The target is an HTH hxlR-type domain-containing protein from unclassified Candidatus Micrarchaeota.

Target sequence: MLGNNKWRLLQEISRLYVPDILEALQNKPMRFTDLKKICKSQKTLTQRLHSLEDCGMVTTEVHKEKKQKVTVLYTLTQKGKSAIEIAQNVTKLS

Starting antibody Fv, with the heavy chain (HC) and light chain (LC) each numbered sequentially: VH: QVQLQETGGGLVQPGGSMKISCVTSGFSFKFYGMSWVRQSPGKGLEWVAEIYTLKFGYTTYYAPSVKGRFTVSRDDSQNMVYLQMNNLRAEDTGIYYCAQFNISLLMLPYWGQGTTVTVSS VL: DIVLTQTPLTLPVSPGQRATISCRASQSLLRDDENYLNWYQQKPGQPPKLLVHAASELESGVPARFSGSGSGTDFTLTIHPVEPEDFATYYCQQEYDRPYTFGGGTKLEIK

Modelled complex:
């Protein structure tokens, strides 16, 4: 049961690897394989991306550039873009 | 524990119909596609069908050998995937596996134990 | 359809030795610097078990004695040293294009 939802997004953003993942996606959509350069553990990266999808910061797209070519890309939602911009501003306070 | 279990196989006459099911647990079903793969002594492993997630509109794809005869579907509320098989032929005989389809990495990391479908007079 | 040809069909080896299994694709499986070629192990009465994806990415829990290599049309699964539990049938599989296809298998047997 979600107790206090007020801080849930802040808690998600601060999880290990999440700020770096969001920053990478801020620049461009990325494949899972590309994001493994940030989080080497496939299990952990999967858990992080699923959580980010559940809370609405990240989504997936199927990118078909050529017939029958299938590439799944992770992208920031508008919520995700706003969240990483806020987090980046917080780092400027130190 | 990731678990997949197929049910519903058995003996069916040519031209008949059969529906097989796969119940899953131990993973967040909504994030994964699902695939059906069959295996027979004569043809080995053969991909049959796949179904994507709700995010992709539950899009389905079929092997040419079964297209128009087979329909894959899923029920995310029950963590189940189904394969409706119509107008069955002897060459459809085999062990039918359901497998988790990792769409992001294009692989089948977890498979069920299979259910046997025999199409015979 | 992309045809995957595995050689040899049967590979007798002794425990402790190296096993090398080949998979050749009828067209390149390389797209955007990634090879869409997977390897599976199957023991009698069991479903296939994923060992390697993307030609060389070893799945979690798979022993380091397994390795995948190759690119484009030619791929190799290597087991070194072979252990008694490794005697099984090995399949390559492509997910480059539909219909997805499997190789015919290589049965690794005790010599």
């Amino acid at each position: 049961m979600l107790g206090n939802n007020k801080w849930r997004l802040l808690q998600e953003i601060s999880r290990l690897y999440v700020p770096d993942i969001l920053e990478a996606l801020q620049n461009k959509p990325m494949r899972f394989t590309d994001l493994k350069k940030i989080c080497k553990s496939q299990k952990t990266l999967t858990q992080r991306l699923h959580s980010l999808e559940d809370c609405g910061m990240v989504t997936t797209e199927v990118h078909k550039e050529k017939k029958q070519k299938v590439t799944v890309l992770y992208t920031l939602t508008q919520k995700g873009k706003s969240a990483i911009e806020i987090a980046q501003n917080v780092t400027k306070l130190s | 524990q990731v678990q997949l279990q197929e049910t519903g196989g058995g003996l069916v006459q040519p031209g008949g119909s059969m529906k097989i099911s796969c119940v899953t647990s131990g993973f967040s079903f909504k994030f994964y596609g699902m695939s059906w793969v069959r295996q027979s002594p004569g043809k080995g492993l053969e991909w049959v069908a796949e179904i994507y997630t709700l995010k992709f509109g539950y899009t389905t794809y079929y092997a040419p050998s079964v297209k128009g005869r087979f329909t894959v579907s899923r029920d995310d509320s029950q963590n189940m995937v189904y394969l409706q098989m119509n107008n069955l032929r002897a060459e459809d005989t085999g062990i039918y596996y359901c497998a988790q389809f990792n769409i992001s990495l294009l692989m089948l990391p977890y498979w069920g134990q299979g259910t046997t479908v025999t199409v015979s007079s | 359809d992309i045809v995957l040809t595995q050689t040899p069909l049967t590979l007798p080896v002794s425990p402790g030795q190296r096993a090398t299994i080949s998979c050749r694709a009828s067209q390149s499986l390389l797209r955007d610097d990634e090879n869409y070629l997977n390897w599976y192990q199957q023991k009698p009465g069991q479903p296939p078990k994923l060992l390697v994806h993307a030609a060389s990415e070893l799945e979690s829990g798979v022993p380091a004695r397994f390795s995948g290599s190759g690119s484009g049309t030619d791929f190799t699964l290597t087991i070194h040293p072979v252990e008694p539990e490794d005697f099984a049938t090995y399949y390559c599989q492509q997910e480059y294009d539909r219909p997805y296809t499997f190789g015919g298998g290589t049965k690794l047997e005790i010599k």

Every structure and binding effect described here is inferred by computation, not observed in an experiment.

Is the HC L105P variant a weaker or stronger partner for the target?

Prediction: Much weaker, it appears. In the starting design, our first baseline, HC Leu105 of CDR-H3 rests against the target's helical residues Phe32 and Gln42. With proline, no reliable pose emerges. Proline shortens the side chain and constrains the backbone, and either could unseat the loop. Leucine stays.

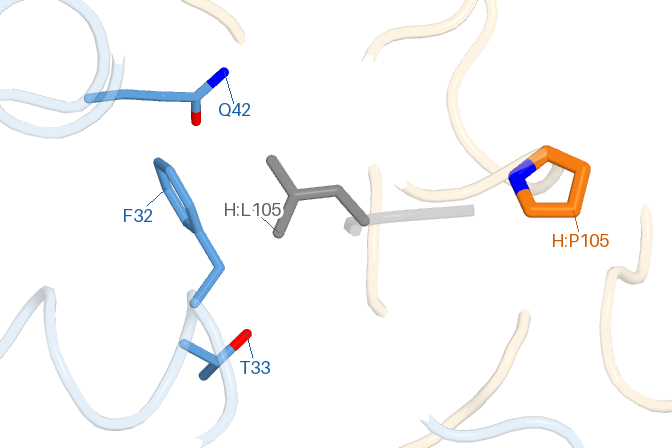
HC L105P laid onto the baseline pose near target Phe32, Thr33 and Gln42, with the old side chain gray, the new one orange and target residues blue. Dashes in these pictures mark polar contacts in a single prediction; the text goes by what most predictions agree on, which may be fewer bonds.

Would swapping the baseline for the LC D32N variant improve our hit against the target?

Prediction: No, it's a lateral change. LC Asp32 in CDR-L1 hydrogen-bonds to target Arg31 through its backbone, and asparagine does the same. The negative charge seems dispensable when the side chain keeps its size and polarity. The baseline is unchanged.

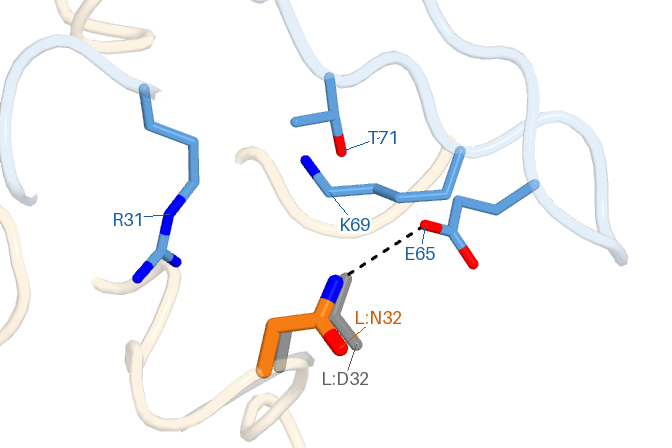
LC D32N with target Arg31, Glu65, Lys69 and Thr71.

Does LC D97E favour binding or disfavour it?

Prediction: Favours it. LC Asp97 in CDR-L3 only grazes target Gln68, whereas glutamate packs against target Lys67. LC Tyr36 also gains contact with target Lys69. One extra methylene probably helps the acid reach this lysine-rich loop, where negative charge is a natural fit. D97E enters the baseline.

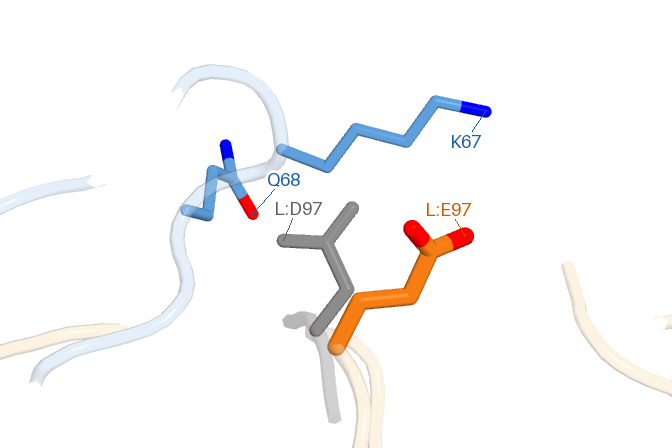
LC D97E with target Lys67 and Gln68.

Could you tell me whether HC S104I improves this binder's affinity for the target?

Prediction: No, affinity drops. HC Ser104 in CDR-H3 touches target Phe32 and hydrogen-bonds to target Tyr74. Isoleucine packs against both and against target Val72, but has no hydroxyl for the bond. Elsewhere, HC Tyr61 gains a hold on target Lys64, while LC Glu34 loses its salt bridge to target Arg31. The added packing apparently fails to repay the lost polar contacts, so we keep serine.

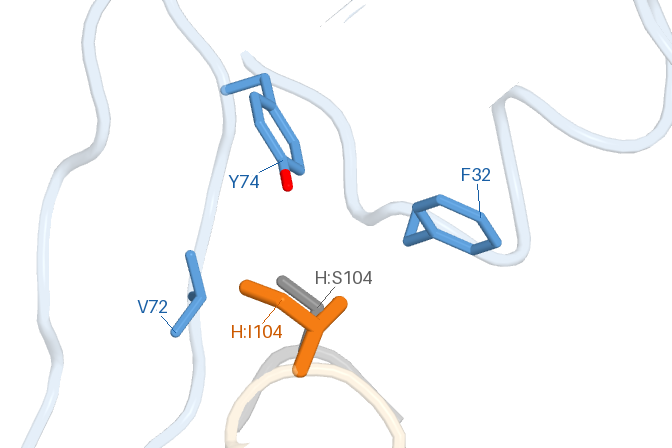
HC S104I with target Phe32, Val72 and Tyr74.

In the computational model, do HC K55H, LC E97Y and LC R98L together tighten or loosen the complex?

Prediction: Neither; the modelled complex is about as stable as before. In CDR-H2, histidine keeps the contacts of HC Lys55 with target Thr59 and Thr60 and adds hydrogen bonds to the latter. In CDR-L3, tyrosine extends the packing from target Lys67 to Lys69, and leucine settles against target Gln68, which arginine only brushed.

Meanwhile, HC Tyr52 leaves target Val70 and LC Tyr36 leaves target Lys69. Gains and losses may cancel, but we cannot separate the mutations' effects. None is kept.

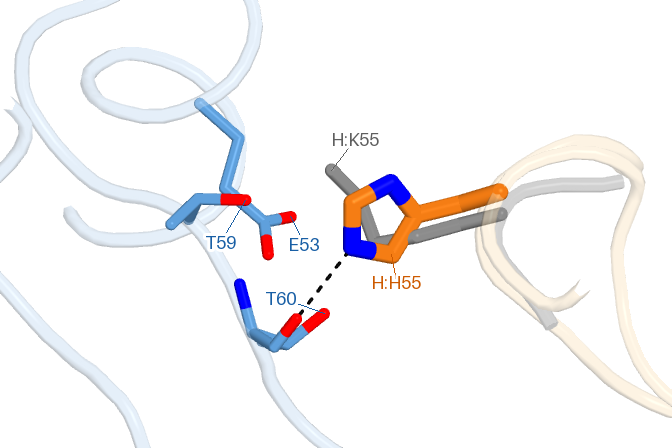
HC K55H with target Glu53, Thr59 and Thr60.

Does combining HC F31E, LC H53E and LC R98L improve binding, or is it a liability?

Prediction: It's a liability. HC Phe31 in CDR-H1 lies across the target's helical His50, Glu53 and Asp54, while glutamate scarcely reaches His50. Its neighbours let go too: HC Lys30 loses a salt bridge to target Asp54, and HC Tyr32 loses its packing on target His50.

The new framework residue LC Glu53 does form a salt bridge with target Lys36, which histidine hardly touched. LC Leu98 gains a backbone bond to target Gln68 and packs against target Val70. Trading an aromatic ring for an acid beside two target acids is the likeliest cost, although this round does not isolate it. All three are dropped.

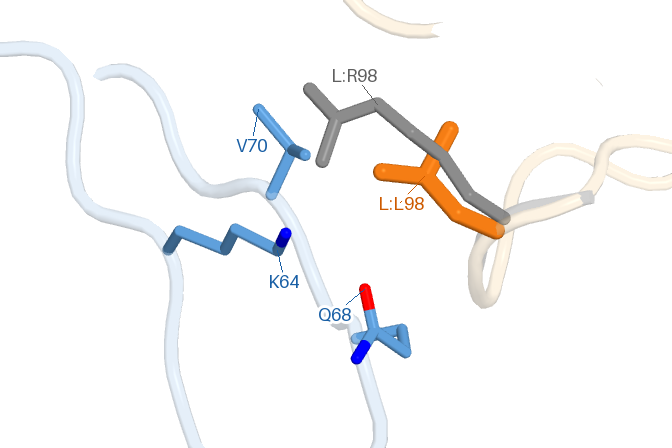
LC R98L with target Lys64, Gln68 and Val70, the old binder laid onto the new pose.

Is the LC E57L variant a weaker or stronger partner for the target?

Prediction: Weaker, it appears. LC Glu57 in CDR-L2 forms a salt bridge with target Lys36. Leucine offers that helical lysine no countercharge and makes almost no contact with it. Other contacts shift in both directions, but the missing ion pair is the simplest explanation. Glutamate stays.

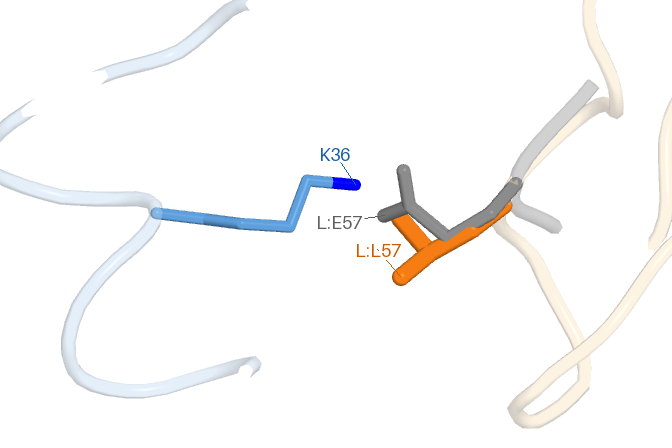
LC E57L with target Lys36.

Would a variant carrying HC Y32T, HC L105F and LC R31T improve on the baseline?

Prediction: No, a large setback, with no dependable pose. In the baseline, HC Tyr32 packs against target His50, HC Leu105 against target Phe32 and Gln42, and LC Arg31 against target Lys69 despite their like charges. Two of these side chains shrink and one grows, disturbing three CDRs at once. We cannot assign the blame, and we keep none.

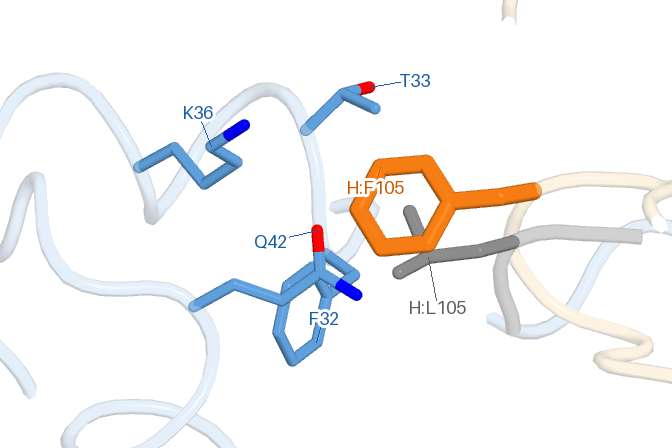
HC L105F with target Phe32, Thr33, Lys36 and Gln42.

Does LC D32F favour binding or disfavour it?

Prediction: Disfavours it. The backbone hydrogen bond from LC Asp32 to target Arg31 disappears, and the phenyl ring only skims target Arg31 and Thr71. Neighbours find new partners, including a salt bridge from LC Asp33 to target Arg31, without making up the difference. Since asparagine was tolerated, a small polar residue probably positions this backbone better than a bulky hydrophobic one. Aspartate stays.

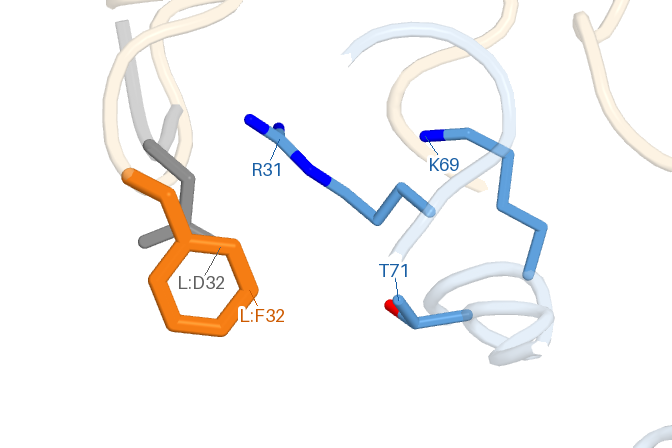
LC D32F with target Arg31, Lys69 and Thr71.

I'd be much obliged if you could tell me whether HC F31M improves affinity for the target.

Prediction: No, affinity drops sharply, and the model cannot place the binder with confidence. Methionine is hydrophobic, but its flexible chain lacks the flat face that HC Phe31 lays on target His50, Glu53 and Asp54. Together with the earlier glutamate variant, this suggests that the ring itself matters. Phenylalanine stays.

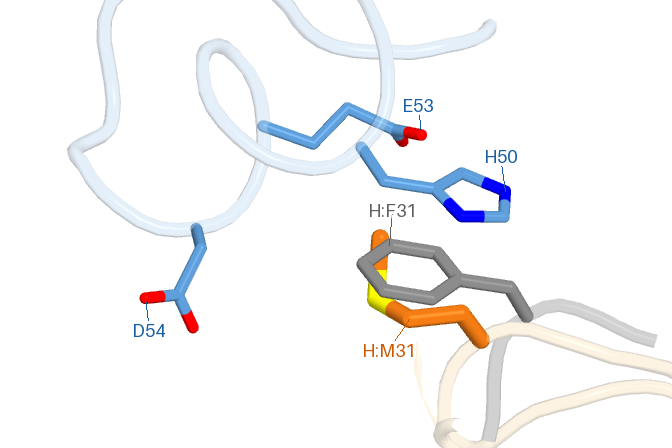
HC F31M with target His50, Glu53 and Asp54.

In the computational model, does HC M107H tighten or loosen the complex?

Prediction: It loosens the complex greatly. HC Met107 in CDR-H3 has only a glancing contact with target Gln42, and histidine has no consistent contact at all. These changes, and the small shifts elsewhere, do not explain so large a loss. Methionine may support the loop's shape from within, and it is retained.

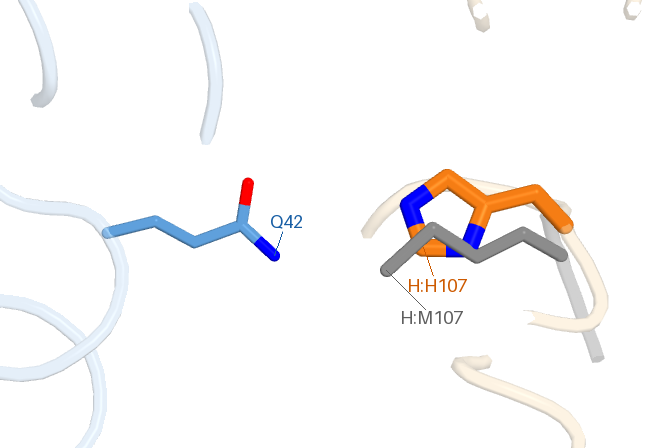
HC M107H with target Gln42.

Does LC Y36F improve binding, or is it a liability?

Prediction: It improves binding. LC Tyr36 in CDR-L1 packs against target Lys69 and hydrogen-bonds to it. Phenylalanine, lacking the hydroxyl, makes no lasting target contact, while LC Arg98 gains packing against target Gln68. The contacts do not readily explain the gain, though releasing the lysine might let the target loop settle differently. Y36F joins the baseline.

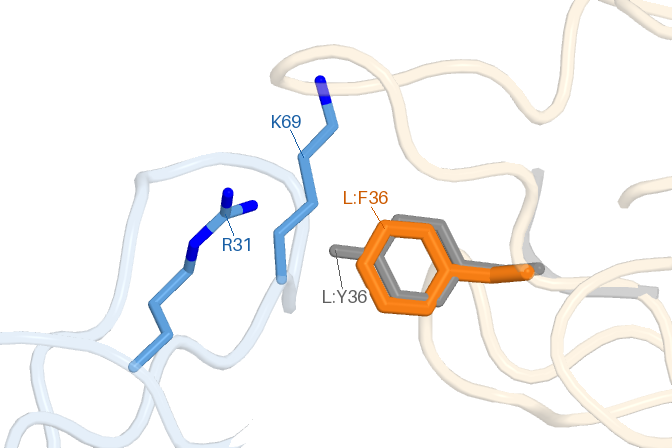
LC Y36F with target Arg31 and Lys69.

Is the HC L105I variant a weaker or stronger partner for the target?

Prediction: Much weaker, it appears. Isoleucine packs against target Phe32 and Gln42 just as leucine does, so the contacts give no explanation. It branches closer to the backbone, which may strain the loop or spoil the fit. With the proline and phenylalanine variants also faring badly, leucine's exact shape seems to matter, and it stays.

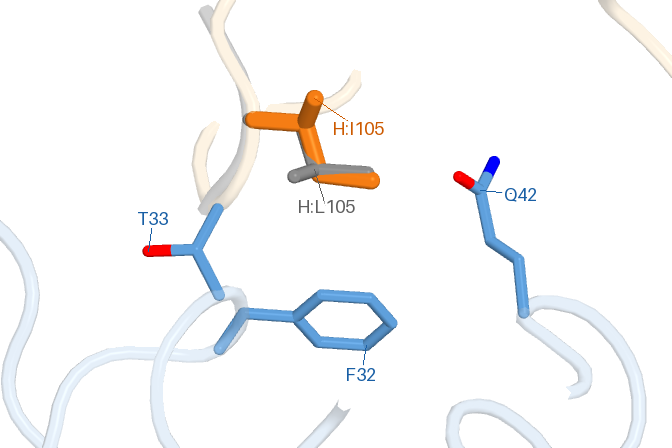
HC L105I with target Phe32, Thr33 and Gln42.

Would swapping the baseline for the HC F56M variant improve our hit?

Prediction: Yes, an improvement. HC Phe56 in CDR-H2 lies along target Thr60, Glu61 and Val62. Methionine keeps Val62 and exchanges the others for target Val72, while LC Arg31 gains a hydrogen bond to target Thr71. A flexible nonpolar chain may fit these strand valines better than a rigid ring does. F56M is carried forward.

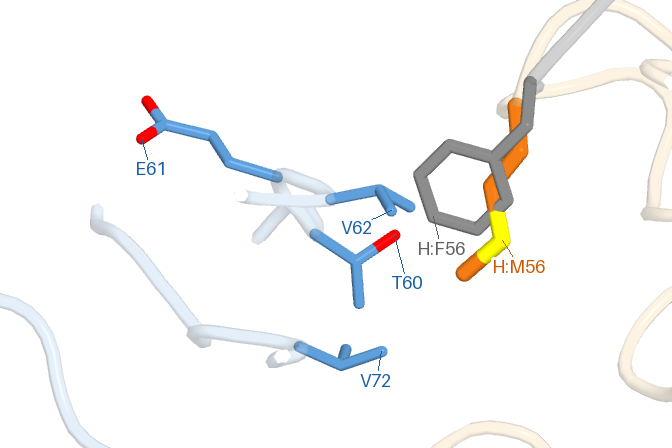
HC F56M with target Thr60, Glu61, Val62 and Val72.

Does LC R98Y favour binding or disfavour it?

Prediction: Neither, it seems. In the current baseline, LC Arg98 hydrogen-bonds to the backbone of target Lys67 and both bonds to and packs against target Gln68. Tyrosine keeps only the packing. HC Ser104 gains packing against target Tyr74, and HC Met56 loses target Val72. Arginine's hydrogen bonds evidently bring little net benefit, perhaps because water competes for them. The baseline stands.

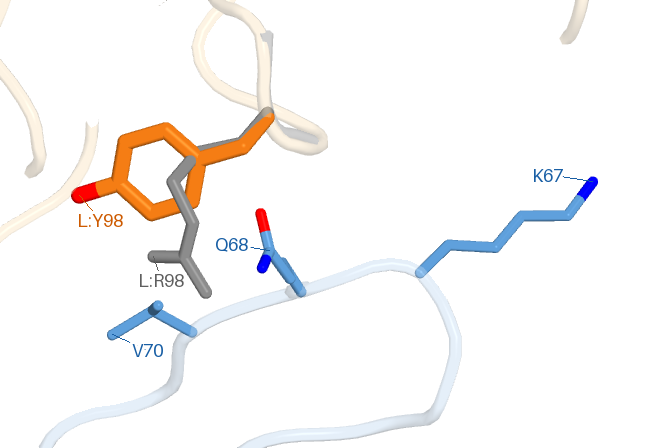
LC R98Y with target Lys67, Gln68 and Val70.

Could you tell me whether LC E59Q, LC R98Y and LC Y100S together improve affinity?

Prediction: Yes, affinity improves. In CDR-L2, glutamine remains as marginal to target Gln42 as glutamate was. In CDR-L3, tyrosine replaces arginine's contacts with packing against target Lys64 and Lys69 and a backbone bond to target Lys67. Serine just brushes target Lys69, where LC Tyr100 just brushed target Val70.

HC Glu50 gains a salt bridge to target Lys69, and HC Tyr52 moves from target Val62 to Val70. The smaller serine may make room for this rearrangement. R98Y alone was neutral, so the gain appears to need at least one of its companions, though we cannot say which. All three enter the baseline.

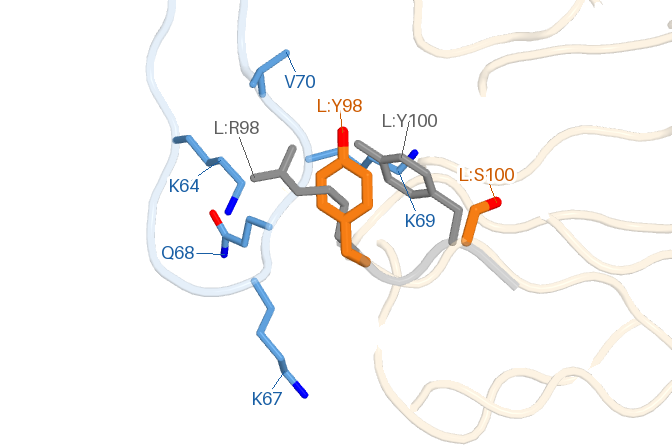
LC R98Y and LC Y100S with target Lys64, Lys67, Gln68, Lys69 and Val70.

In the computational model, do HC L105D, LC Y96F and LC Y98L together tighten or loosen the complex?

Prediction: They loosen it greatly. Aspartate still touches target Phe32 and hydrogen-bonds to target Gln42, but it puts a charge against an aromatic ring where leucine offered a nonpolar surface. In CDR-L3, both replacements keep their backbone bonds, but LC Phe96 loses the hydrogen bond to target Gln68 and LC Leu98 loses the packing against target Lys64. Earlier rounds make HC position 105 the chief suspect, without proving it. None is kept.

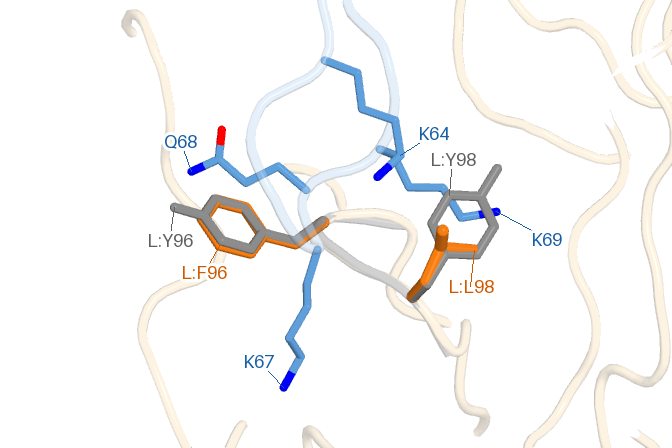
LC Y98L and LC Y96F with target Lys64, Lys67, Gln68 and Lys69.

The best design carries HC F56M and LC Y36F, E59Q, D97E, R98Y and Y100S. It is predicted to bind far better than the start, through a confidently modelled interface.

Its sequence: VH: QVQLQETGGGLVQPGGSMKISCVTSGFSFKFYGMSWVRQSPGKGLEWVAEIYTLKMGYTTYYAPSVKGRFTVSRDDSQNMVYLQMNNLRAEDTGIYYCAQFNISLLMLPYWGQGTTVTVSS VL: DIVLTQTPLTLPVSPGQRATISCRASQSLLRDDENFLNWYQQKPGQPPKLLVHAASELQSGVPARFSGSGSGTDFTLTIHPVEPEDFATYYCQQEYEYPSTFGGGTKLEIK

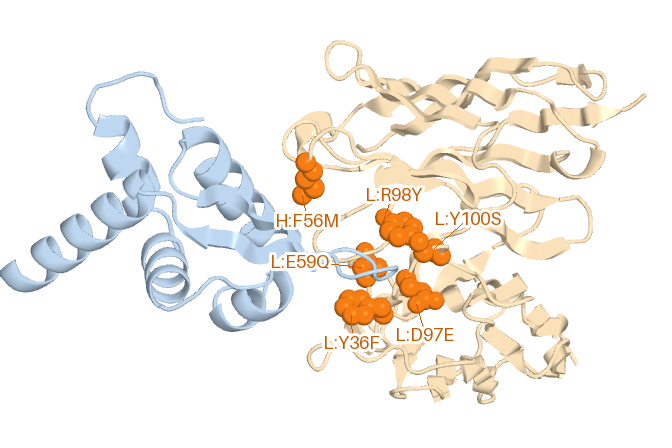
The whole final complex, with the target pale blue, the binder pale orange and side chains that differ from the start as orange spheres.

So what does this target want from a binder? On its helices, the predictions favour precise shapes: leucine at HC 105 against target Phe32 and Gln42, and phenylalanine at HC 31 across target His50, Glu53 and Asp54, flanked by HC Lys30 and Tyr32. On its strands, they favour a small hydroxyl at HC 104 for target Tyr74 and a flexible methionine at HC 56 for target Val62.

The target's basic residues are best met by acids in the models. LC Glu57 pairs with target Lys36, LC Glu34 with target Arg31, LC Glu97 with target Lys67, and HC Glu50 and LC Glu95 with target Lys69, although not all were varied. Around the lysine-rich loop, the preferred combination has phenylalanine at LC 36, tyrosines at LC 96 and 98, and serine at LC 100.

The predictions argue against replacing HC Leu105 or Phe31, even with another hydrophobic residue, and against hydrophobic bulk at HC 104 or LC 32. They also favour keeping the charge at LC 57 and leaving HC Met107 in place, little as it touches the target.